# Variants of a nanobody against a DUF1893 domain-containing protein

The target was a DUF1893 domain-containing protein from Chloroflexota.

Target sequence: MYTDMFSAFLASDDTLRIYQDETLIFSSQKDQLLPLLEYITDYGSEQQPVTLFDKIMGNAAALLAIKATCREVYSPLGSELAIKTLEKFGIEYHLTEIVPYIQRPDGKGMCPMEKLSIGKEPEEFYQEIKTRIEANKK

Starting nanobody (numbered sequentially along the chain): QLQLVESGGGLVQAGGSLRLSCTASGSSNALGWFRQGPGKEREFVAVIFLMSGSTYYVDSVKGRFTISRDNAKNTLYLQMNSLKSEDTAVYYCAALRIGAQKVRNYWGKGTRVTVSS

This is the structural model for those sequences.
């Protein structure tokens, strides 16, 4: 079932896809955490579990996936930090490549969002990221 | 800039073998093969992750296809054995560059594989 969906996702330019059962209910090509934030904002009152496909499953994305009420996640790249968080909250995960943490683009250190996510709870992190994004708009 | 050049496609009888090659210049996190059959969307075939060496295959090719690379030659291979007519497609070499802030797929122009009965 999800193997075909994951293959289609890998072949696409989408950075995030969210399914309810087999129905695509959200997709985006925007980078970083923006797609997840938009989804949570627009669908935050939904109680039905979803399956989440994300091109990068770092700990920041994992915390937001939990806030988004996901049941399982698929990604070509995940971090050990994300796995600990997903396991803590009982989220099924299918990560093709696992690294200790998500690196900066230059490979010289941890991605700022990965670092910011350490030790945070899902709601705490969601509110913090919302605040940072609002401040950066000006 | 990332450049991907495929070769090795051709006509082969069912049950036969073929090896595809792709010269991949530039940096990436993973290299892979995708294919597009007649009237179908492009589908995942196989991927190798460059940091870990991990490989993954779509179920329909497991045990028949092998993805590998030669780091010295910057060349990605797909060894295709026990070919079936269902494997007829244009095969694309792909590079997945996954960064903390950007994810991009890069594609070659493809090489055609035709499996006849």
């Amino acid at each position: 079932m999800y193997t075909d969906m994951f293959s289609a996702f890998l072949a696409s330019d989408d950075t995030l896809r969210i399914y309810q059962d087999e129905t695509l209910i959200f997709s985006s090509q925007k980078d970083q955490l923006l797609p997840l934030l938009e989804y949570i904002t627009d669908y935050g009152s939904e109680q039905q579990p979803v399956t989440l496909f994300d091109k990068i499953m770092g700990n920041a994305a994992a915390l937001l996936a939990i806030k988004a009420t996901c049941r399982e996640v698929y990604s070509p790249l995940g971090s050990e930090l994300a796995i600990k968080t997903l396991e803590k909250f009982g989220i099924e995960y299918h990560l093709t490549e696992i690294v200790p943490y998500i690196q900066r683009p230059d490979g010289k250190g941890m991605c700022p969002m990965e670092k910011l996510s350490i030790g945070k709870e899902p709601e705490e992190f969601y509110q913090e990221i919302k605040t940072r994004i609002e401040a950066n708009k000006k | 800039q990332l450049q991907l050049v495929e070769s090795g496609g051709g006509l082969v009888q069912a049950g036969g073998s073929l090896r595809l090659s792709c010269t991949a210049s530039g940096s990436s996190n993973a290299l892979g093969w995708f294919r597009q059959g007649p009237g179908k969307e492009r589908e995942f075939v196989a991927v190798i992750f460059l940091m870990s060496g991990s490989t993954y295959y779509v179920d329909s090719v497991k045990g028949r296809f092998t993805i590998s690379r030669d780091n010295a030659k910057n060349t990605l291979y797909l060894q295709m054995n026990s070919l079936k007519s269902e494997d007829t497609a244009v095969y694309y070499c792909a590079a997945l560059r996954i960064g903390a802030q950007k994810v991009r797929n890069y594609w070659g122009k493809g090489t055609r594989v035709t499996v006849s009965s």

All structures and binding outcomes below were predicted, with no experimental measurement behind them.

## Round 1: p.Gly99Phe

Binder Gly99, in the CDR3 loop, only grazed target Ile56. The phenylalanine edit was predicted to be inconsequential, and the starting design remained the template. Phe99 rested against target Pro105, while binder Arg104 gained a salt bridge to target Asp31 and binder Asn105 a hydrogen bond to target Asp13. Why these additions brought no benefit was unclear.

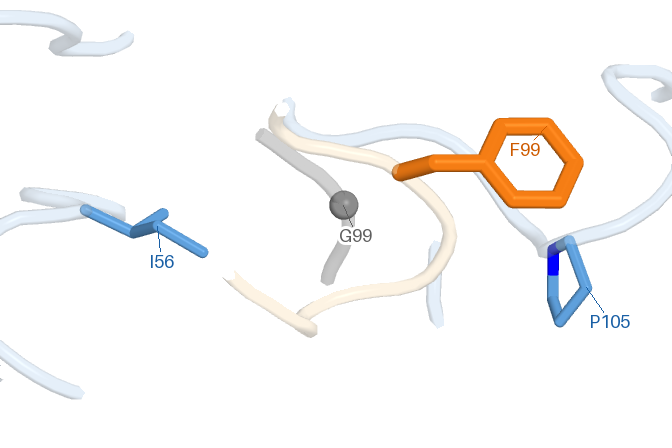
The p.Gly99Phe site with target Ile56 and Pro105 (old residue gray, new side chain orange, target residues blue). Here and below, any dashes link polar atoms that lie close in one sampled model; only those that persist from model to model count as bonds in the text.

## Round 2: p.Ser54Asn

Binder Ser54, in CDR2, scarcely reached target Glu97. Here asparagine raised predicted binding greatly, and the variant became the template. Asn54 lay against Glu97 and hydrogen-bonded to it, although binder Phe49 lost contact with target Thr96. The longer side chain probably brought a hydrogen-bond donor within reach of the carboxylate.

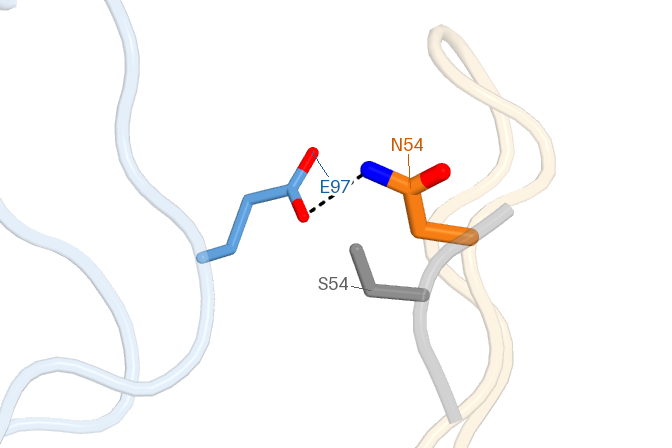
The p.Ser54Asn site with target Glu97.

## Round 3: p.Tyr56Thr

Binder Tyr56, at the end of CDR2, contacted target Tyr2 and Thr96 and hydrogen-bonded to Glu97 and the Thr96 backbone. The modelled affinity of the threonine variant came out far behind the template's. The variant could not be placed reliably on the target. Threonine retained a hydroxyl but presumably lacked the ring's reach and packing surface.

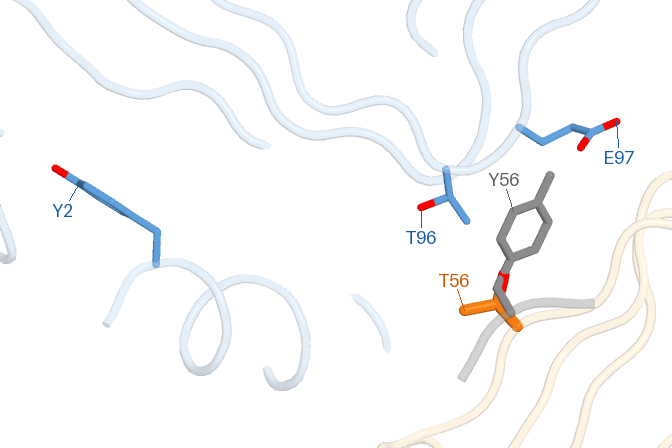
The p.Tyr56Thr site with target Tyr2, Thr96 and Glu97.

## Round 4: p.Gly99Trp

Binder Gly99 made only glancing contact with target Ile56, Gln103 and Pro105. The tryptophan variant was predicted to bind about as tightly as the template and was not retained. Trp99 merely brushed Pro105. Together with phenylalanine, it suggested that this position tolerated bulk without profiting from it.

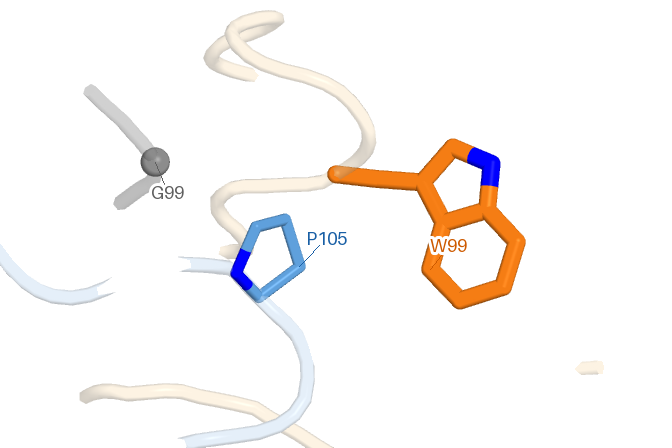
The p.Gly99Trp site with target Pro105, the old binder superposed on the new pose.

## Round 5: p.Phe49His

Binder Phe49, in CDR2, lay against target Glu97. With histidine there, the nanobody was expected to grip the target far worse, and phenylalanine stayed. No dependable pose emerged, so new contacts could not be assigned. The smaller, more polar imidazole may have been a poor substitute for a nonpolar ring.

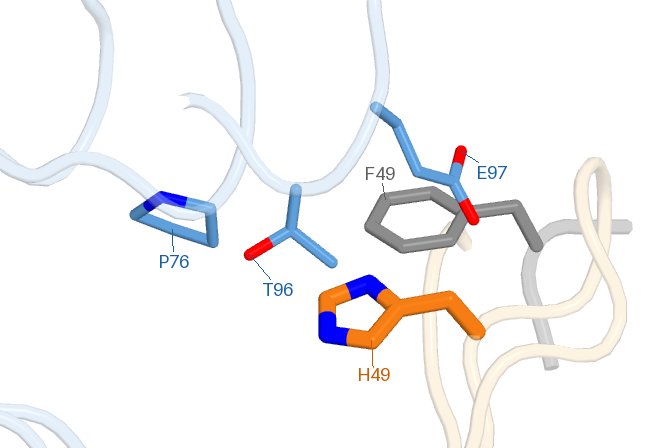
The p.Phe49His site with target Pro76, Thr96 and Glu97.

## Round 6: p.Asn54Thr

Binder Asn54 touched target Glu97 and hydrogen-bonded to it. The prediction for threonine pointed to a loss in affinity, and the template was unchanged. Thr54 met target Thr96 instead, and the pose shifted. Binder Phe49 gained contacts with target Pro76 and Thr96, and the backbone of binder Met51 bonded to Glu97.

In the binder's framework, however, Phe34 parted from target Leu10, Arg42 left target Ala11, and Phe44 lost its backbone hydrogen bond to target Ser7. The short, branched threonine apparently could not reproduce the amide's bond, which may have helped set the binder's orientation.

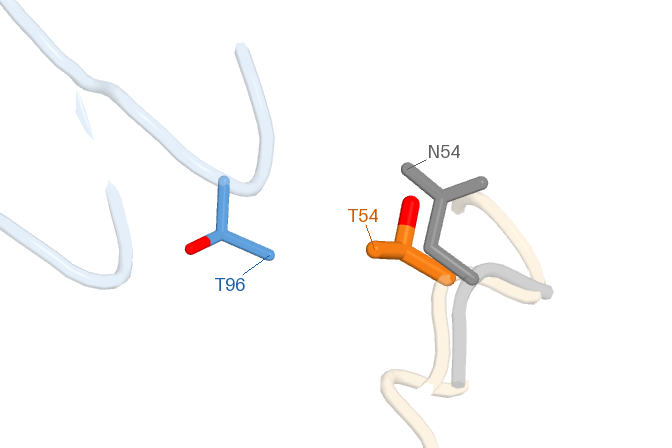
The p.Asn54Thr site with target Thr96, the old binder superposed on the new pose.

## Round 7: p.Val103Thr

Binder Val103, in CDR3, sat against target Lys55 and Ile56. The threonine edit was predicted to be beneficial and entered the template. Thr103 kept the Lys55 contact and formed a backbone hydrogen bond to target Asp31, while binder Ile98 picked up target Pro76. Similar to valine in shape but more polar, threonine may have better suited these charged neighbours, although the new bond did not involve its hydroxyl.

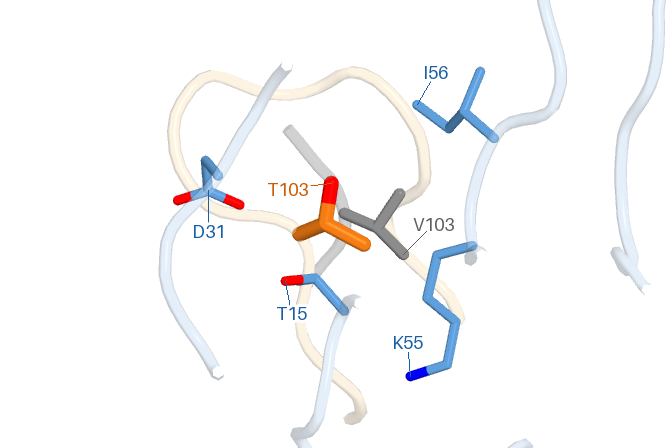
The p.Val103Thr site with target Thr15, Asp31, Lys55 and Ile56.

## Round 8: p.Ile98Leu

Binder Ile98, in CDR3, contacted target Pro76 and Leu77. Here leucine raised computed binding and was carried forward. Leu98 kept both contacts and also reached target Lys55 and Ile56. Binder Ala100 gained contact with target Cys111, and binder Thr103 with Ile56. Moving the side-chain branch farther from the backbone probably improved the fit to this largely nonpolar patch.

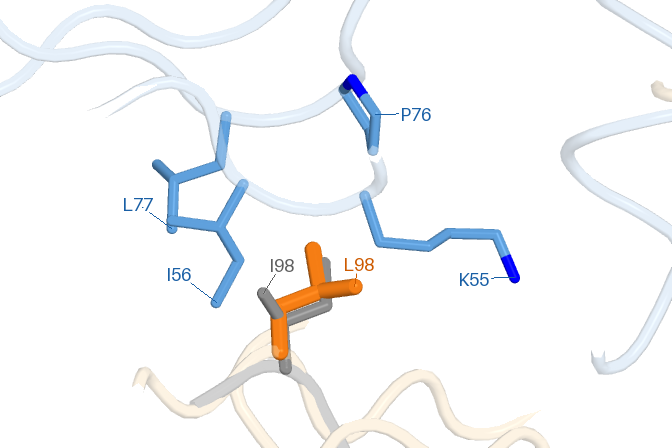
The p.Ile98Leu site with target Lys55, Ile56, Pro76 and Leu77.

## Round 9: p.Asn54Ile

Binder Asn54 was hydrogen-bonded to target Glu97. Set against the template, the isoleucine variant fell far behind in predicted affinity and was dropped. Ile54 leaned on target Thr96, and binder Phe49 gained target Leu10, Pro76 and Thr96, but the framework contacts lost in round 6 disappeared again. Added nonpolar contact apparently could not replace the bond to Glu97.

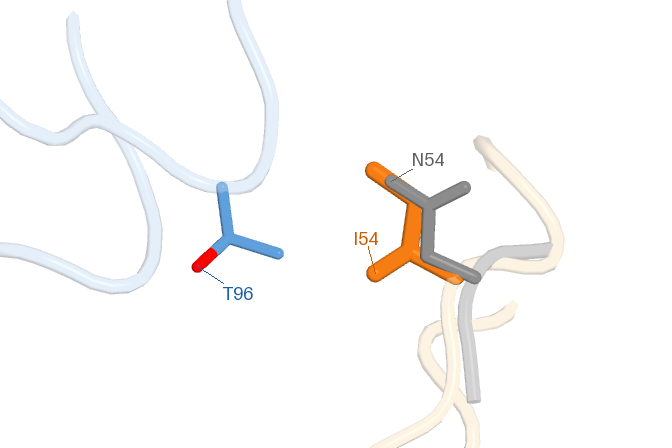
The p.Asn54Ile site with target Thr96, the old binder superposed on the new pose.

## Round 10: p.Leu98Phe

Binder Leu98 nestled against target Lys55, Ile56, Pro76 and Leu77. The phenylalanine variant was modelled as binding less tightly than the template, so leucine stayed. Phe98 kept these contacts except Leu77. Binder Ala100 traded target Cys111 for Pro105 and a backbone hydrogen bond to Gln32, while binder Gln101 and Lys102 lost target Pro105 and Asp31, respectively. The larger, flat ring probably fitted less well and disturbed the loop.

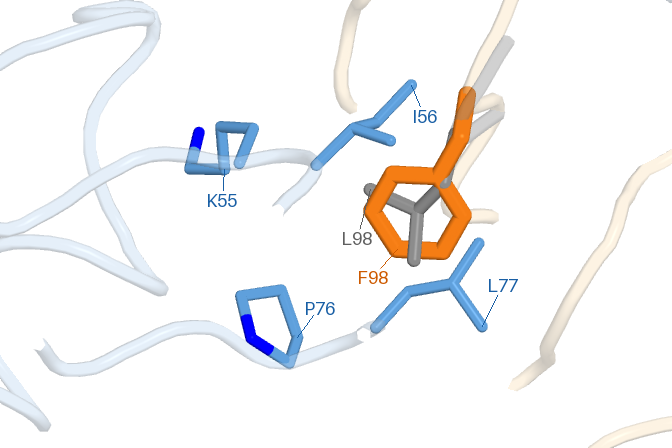
The p.Leu98Phe site with target Lys55, Ile56, Pro76 and Leu77.

## Round 11: p.Tyr56Thr

In the current template, binder Tyr56 lay against target Thr96 and Glu97 and hydrogen-bonded to both. With threonine, the predicted grip was far worse, and the edit was discarded. Thr56 hardly reached Thr96, and new contacts from binder Phe49 to target Pro76 and Thr96 did not compensate. As in round 3, the side chain seemed too short.

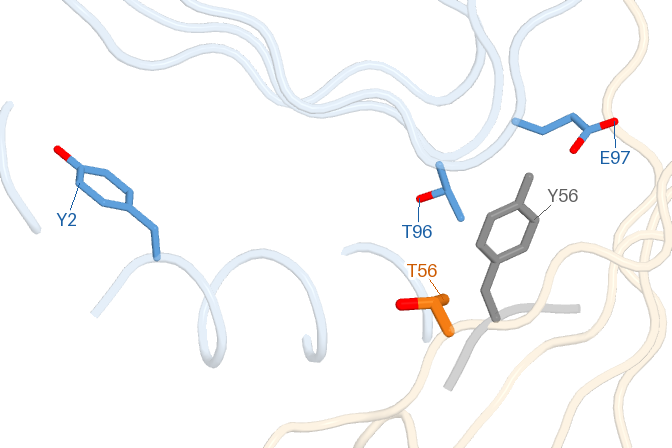
The p.Tyr56Thr site with target Tyr2, Thr96 and Glu97.

## Round 12: p.Tyr56Val

Valine replaced the same binder tyrosine, which engaged target Thr96 and Glu97. The prediction indicated a large loss in affinity, and the template stood. Val56 made no consistent target contact. Binder Phe49 again gained target Pro76 and Thr96, while binder Arg42 lost target Ala11. A small hydrophobic group apparently supplied neither the reach nor the hydrogen bonding of tyrosine.

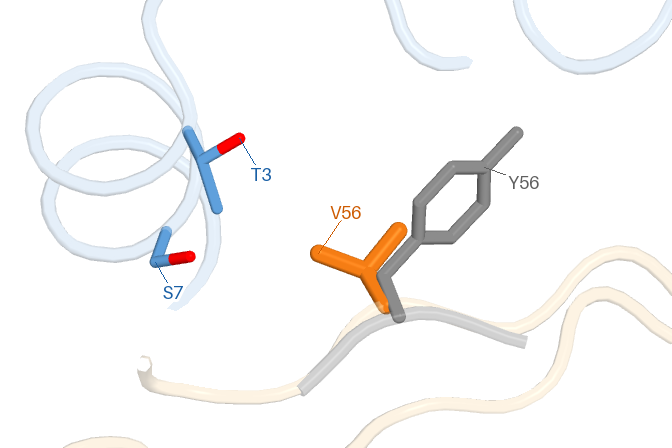
The p.Tyr56Val site with target Thr3 and Ser7, the old binder superposed on the new pose.

## Round 13: p.Ser52Arg

Binder Ser52, in CDR2, hydrogen-bonded to target Glu97. The arginine edit was predicted to be detrimental and was not kept. Arg52 bonded instead to the backbone of target Ile98. Despite its complementary charge, arginine was probably too long to take serine's place beside the glutamate.

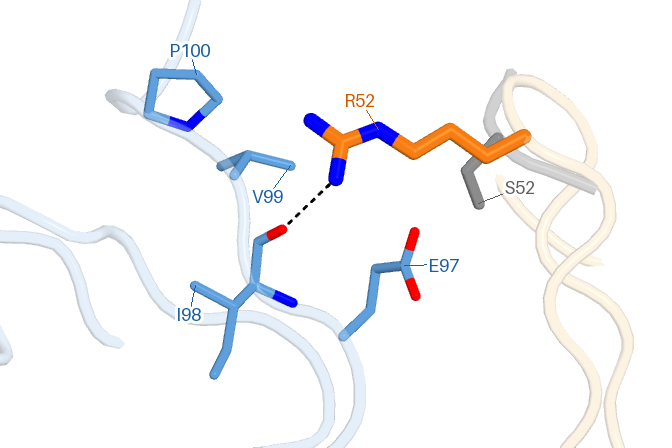
The p.Ser52Arg site with target Glu97, Ile98, Val99 and Pro100.

## Round 14: p.Ser52Glu

Glutamate next replaced binder Ser52, a hydrogen-bond partner of target Glu97. Here the edit lowered predicted binding sharply, and serine remained. Glu52 bonded to Glu97 only through its own backbone. Binder Tyr56 lost its bond to Glu97, and binder Phe44 lost its bond to target Ser7 and its contact with target Leu10. Repulsion between the carboxylates was a likely cause.

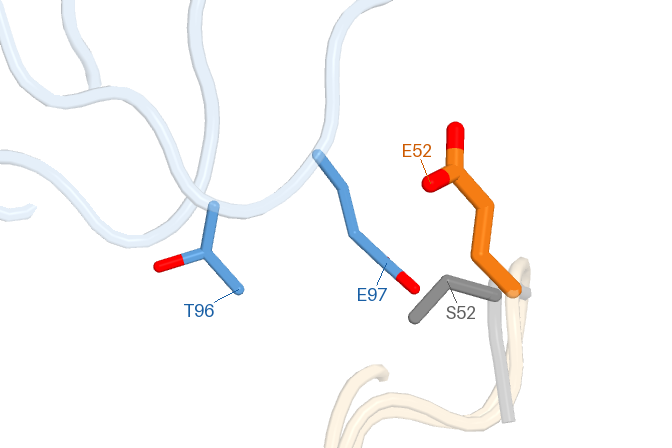
The p.Ser52Glu site with target Thr96 and Glu97, the old binder superposed on the new pose.

## Round 15: p.Lys102Thr

Binder Lys102, in CDR3, rested on target Asp31. The threonine variant came out about even with the template in computed affinity and was not adopted. Thr102 preserved the contact, suggesting that lysine's charge and length contributed little.

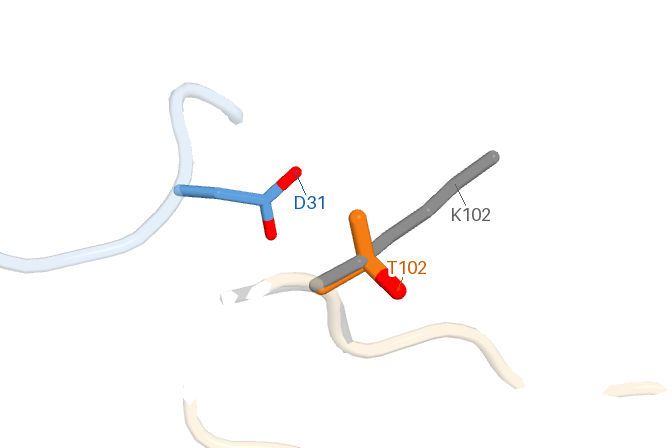
The p.Lys102Thr site with target Asp31.

## Round 16: p.Asn54Thr

Binder Asn54, hydrogen-bonded to target Glu97, was changed to threonine in the template now carrying Leu98 and Thr103. The prediction pointed to a large loss in affinity, and asparagine was retained. Thr54 settled on target Thr96 and the pose shifted. Binder Phe49 gained target Leu10, Pro76 and Thr96, while the framework lost the same contacts as in rounds 6 and 9. This recurrence supported an anchoring role for Asn54.

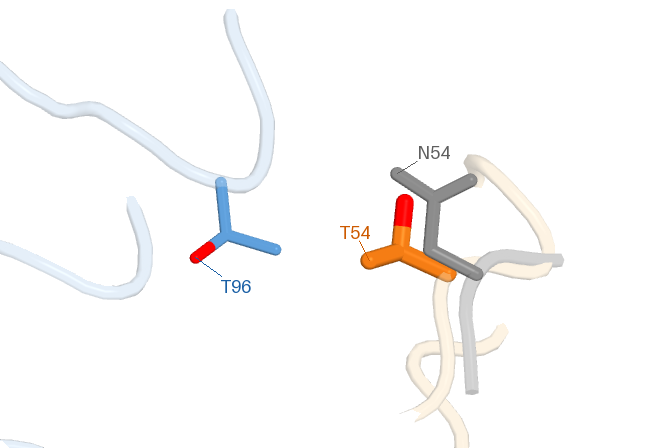
The p.Asn54Thr site with target Thr96, the old binder superposed on the new pose.

## p.Ser54Asn/p.Ile98Leu/p.Val103Thr

The best design combined these three edits. It was predicted to bind far better than the start, and its interface was modelled with confidence.

Final sequence: QLQLVESGGGLVQAGGSLRLSCTASGSSNALGWFRQGPGKEREFVAVIFLMSGNTYYVDSVKGRFTISRDNAKNTLYLQMNSLKSEDTAVYYCAALRLGAQKTRNYWGKGTRVTVSS

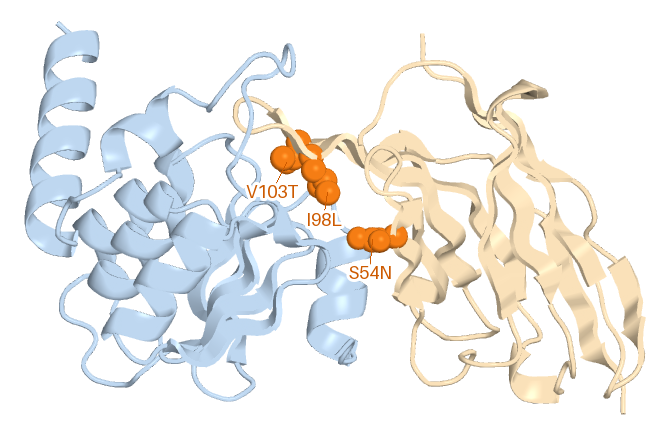
The whole final complex, with the target pale blue, the binder pale orange and side chains differing from the start as orange spheres.

The predictions favored neutral hydrogen-bond donors of the appropriate length around target Glu97: binder Ser52, Asn54 and Tyr56, with the nonpolar ring of Phe49 alongside. In CDR3, they favored leucine at 98 against target Lys55, Ile56, Pro76 and Leu77, and threonine at 103 beside target Asp31 and Lys55. Binder Phe34, Arg42, Phe44, Asn105 and Trp107 engaged the largely helical target stretch from Ser7 to Ser12, but were never varied.

The predictions disfavored long, charged residues at binder position 52, β-branched residues at 54 and 56, histidine at 49 and phenylalanine at 98. Aromatics at 99 and threonine at 102 made little predicted difference. Overall, the models rewarded preserving the hydrogen bonds around Glu97 and fitting the nonpolar patch closely, rather than simply adding bulk.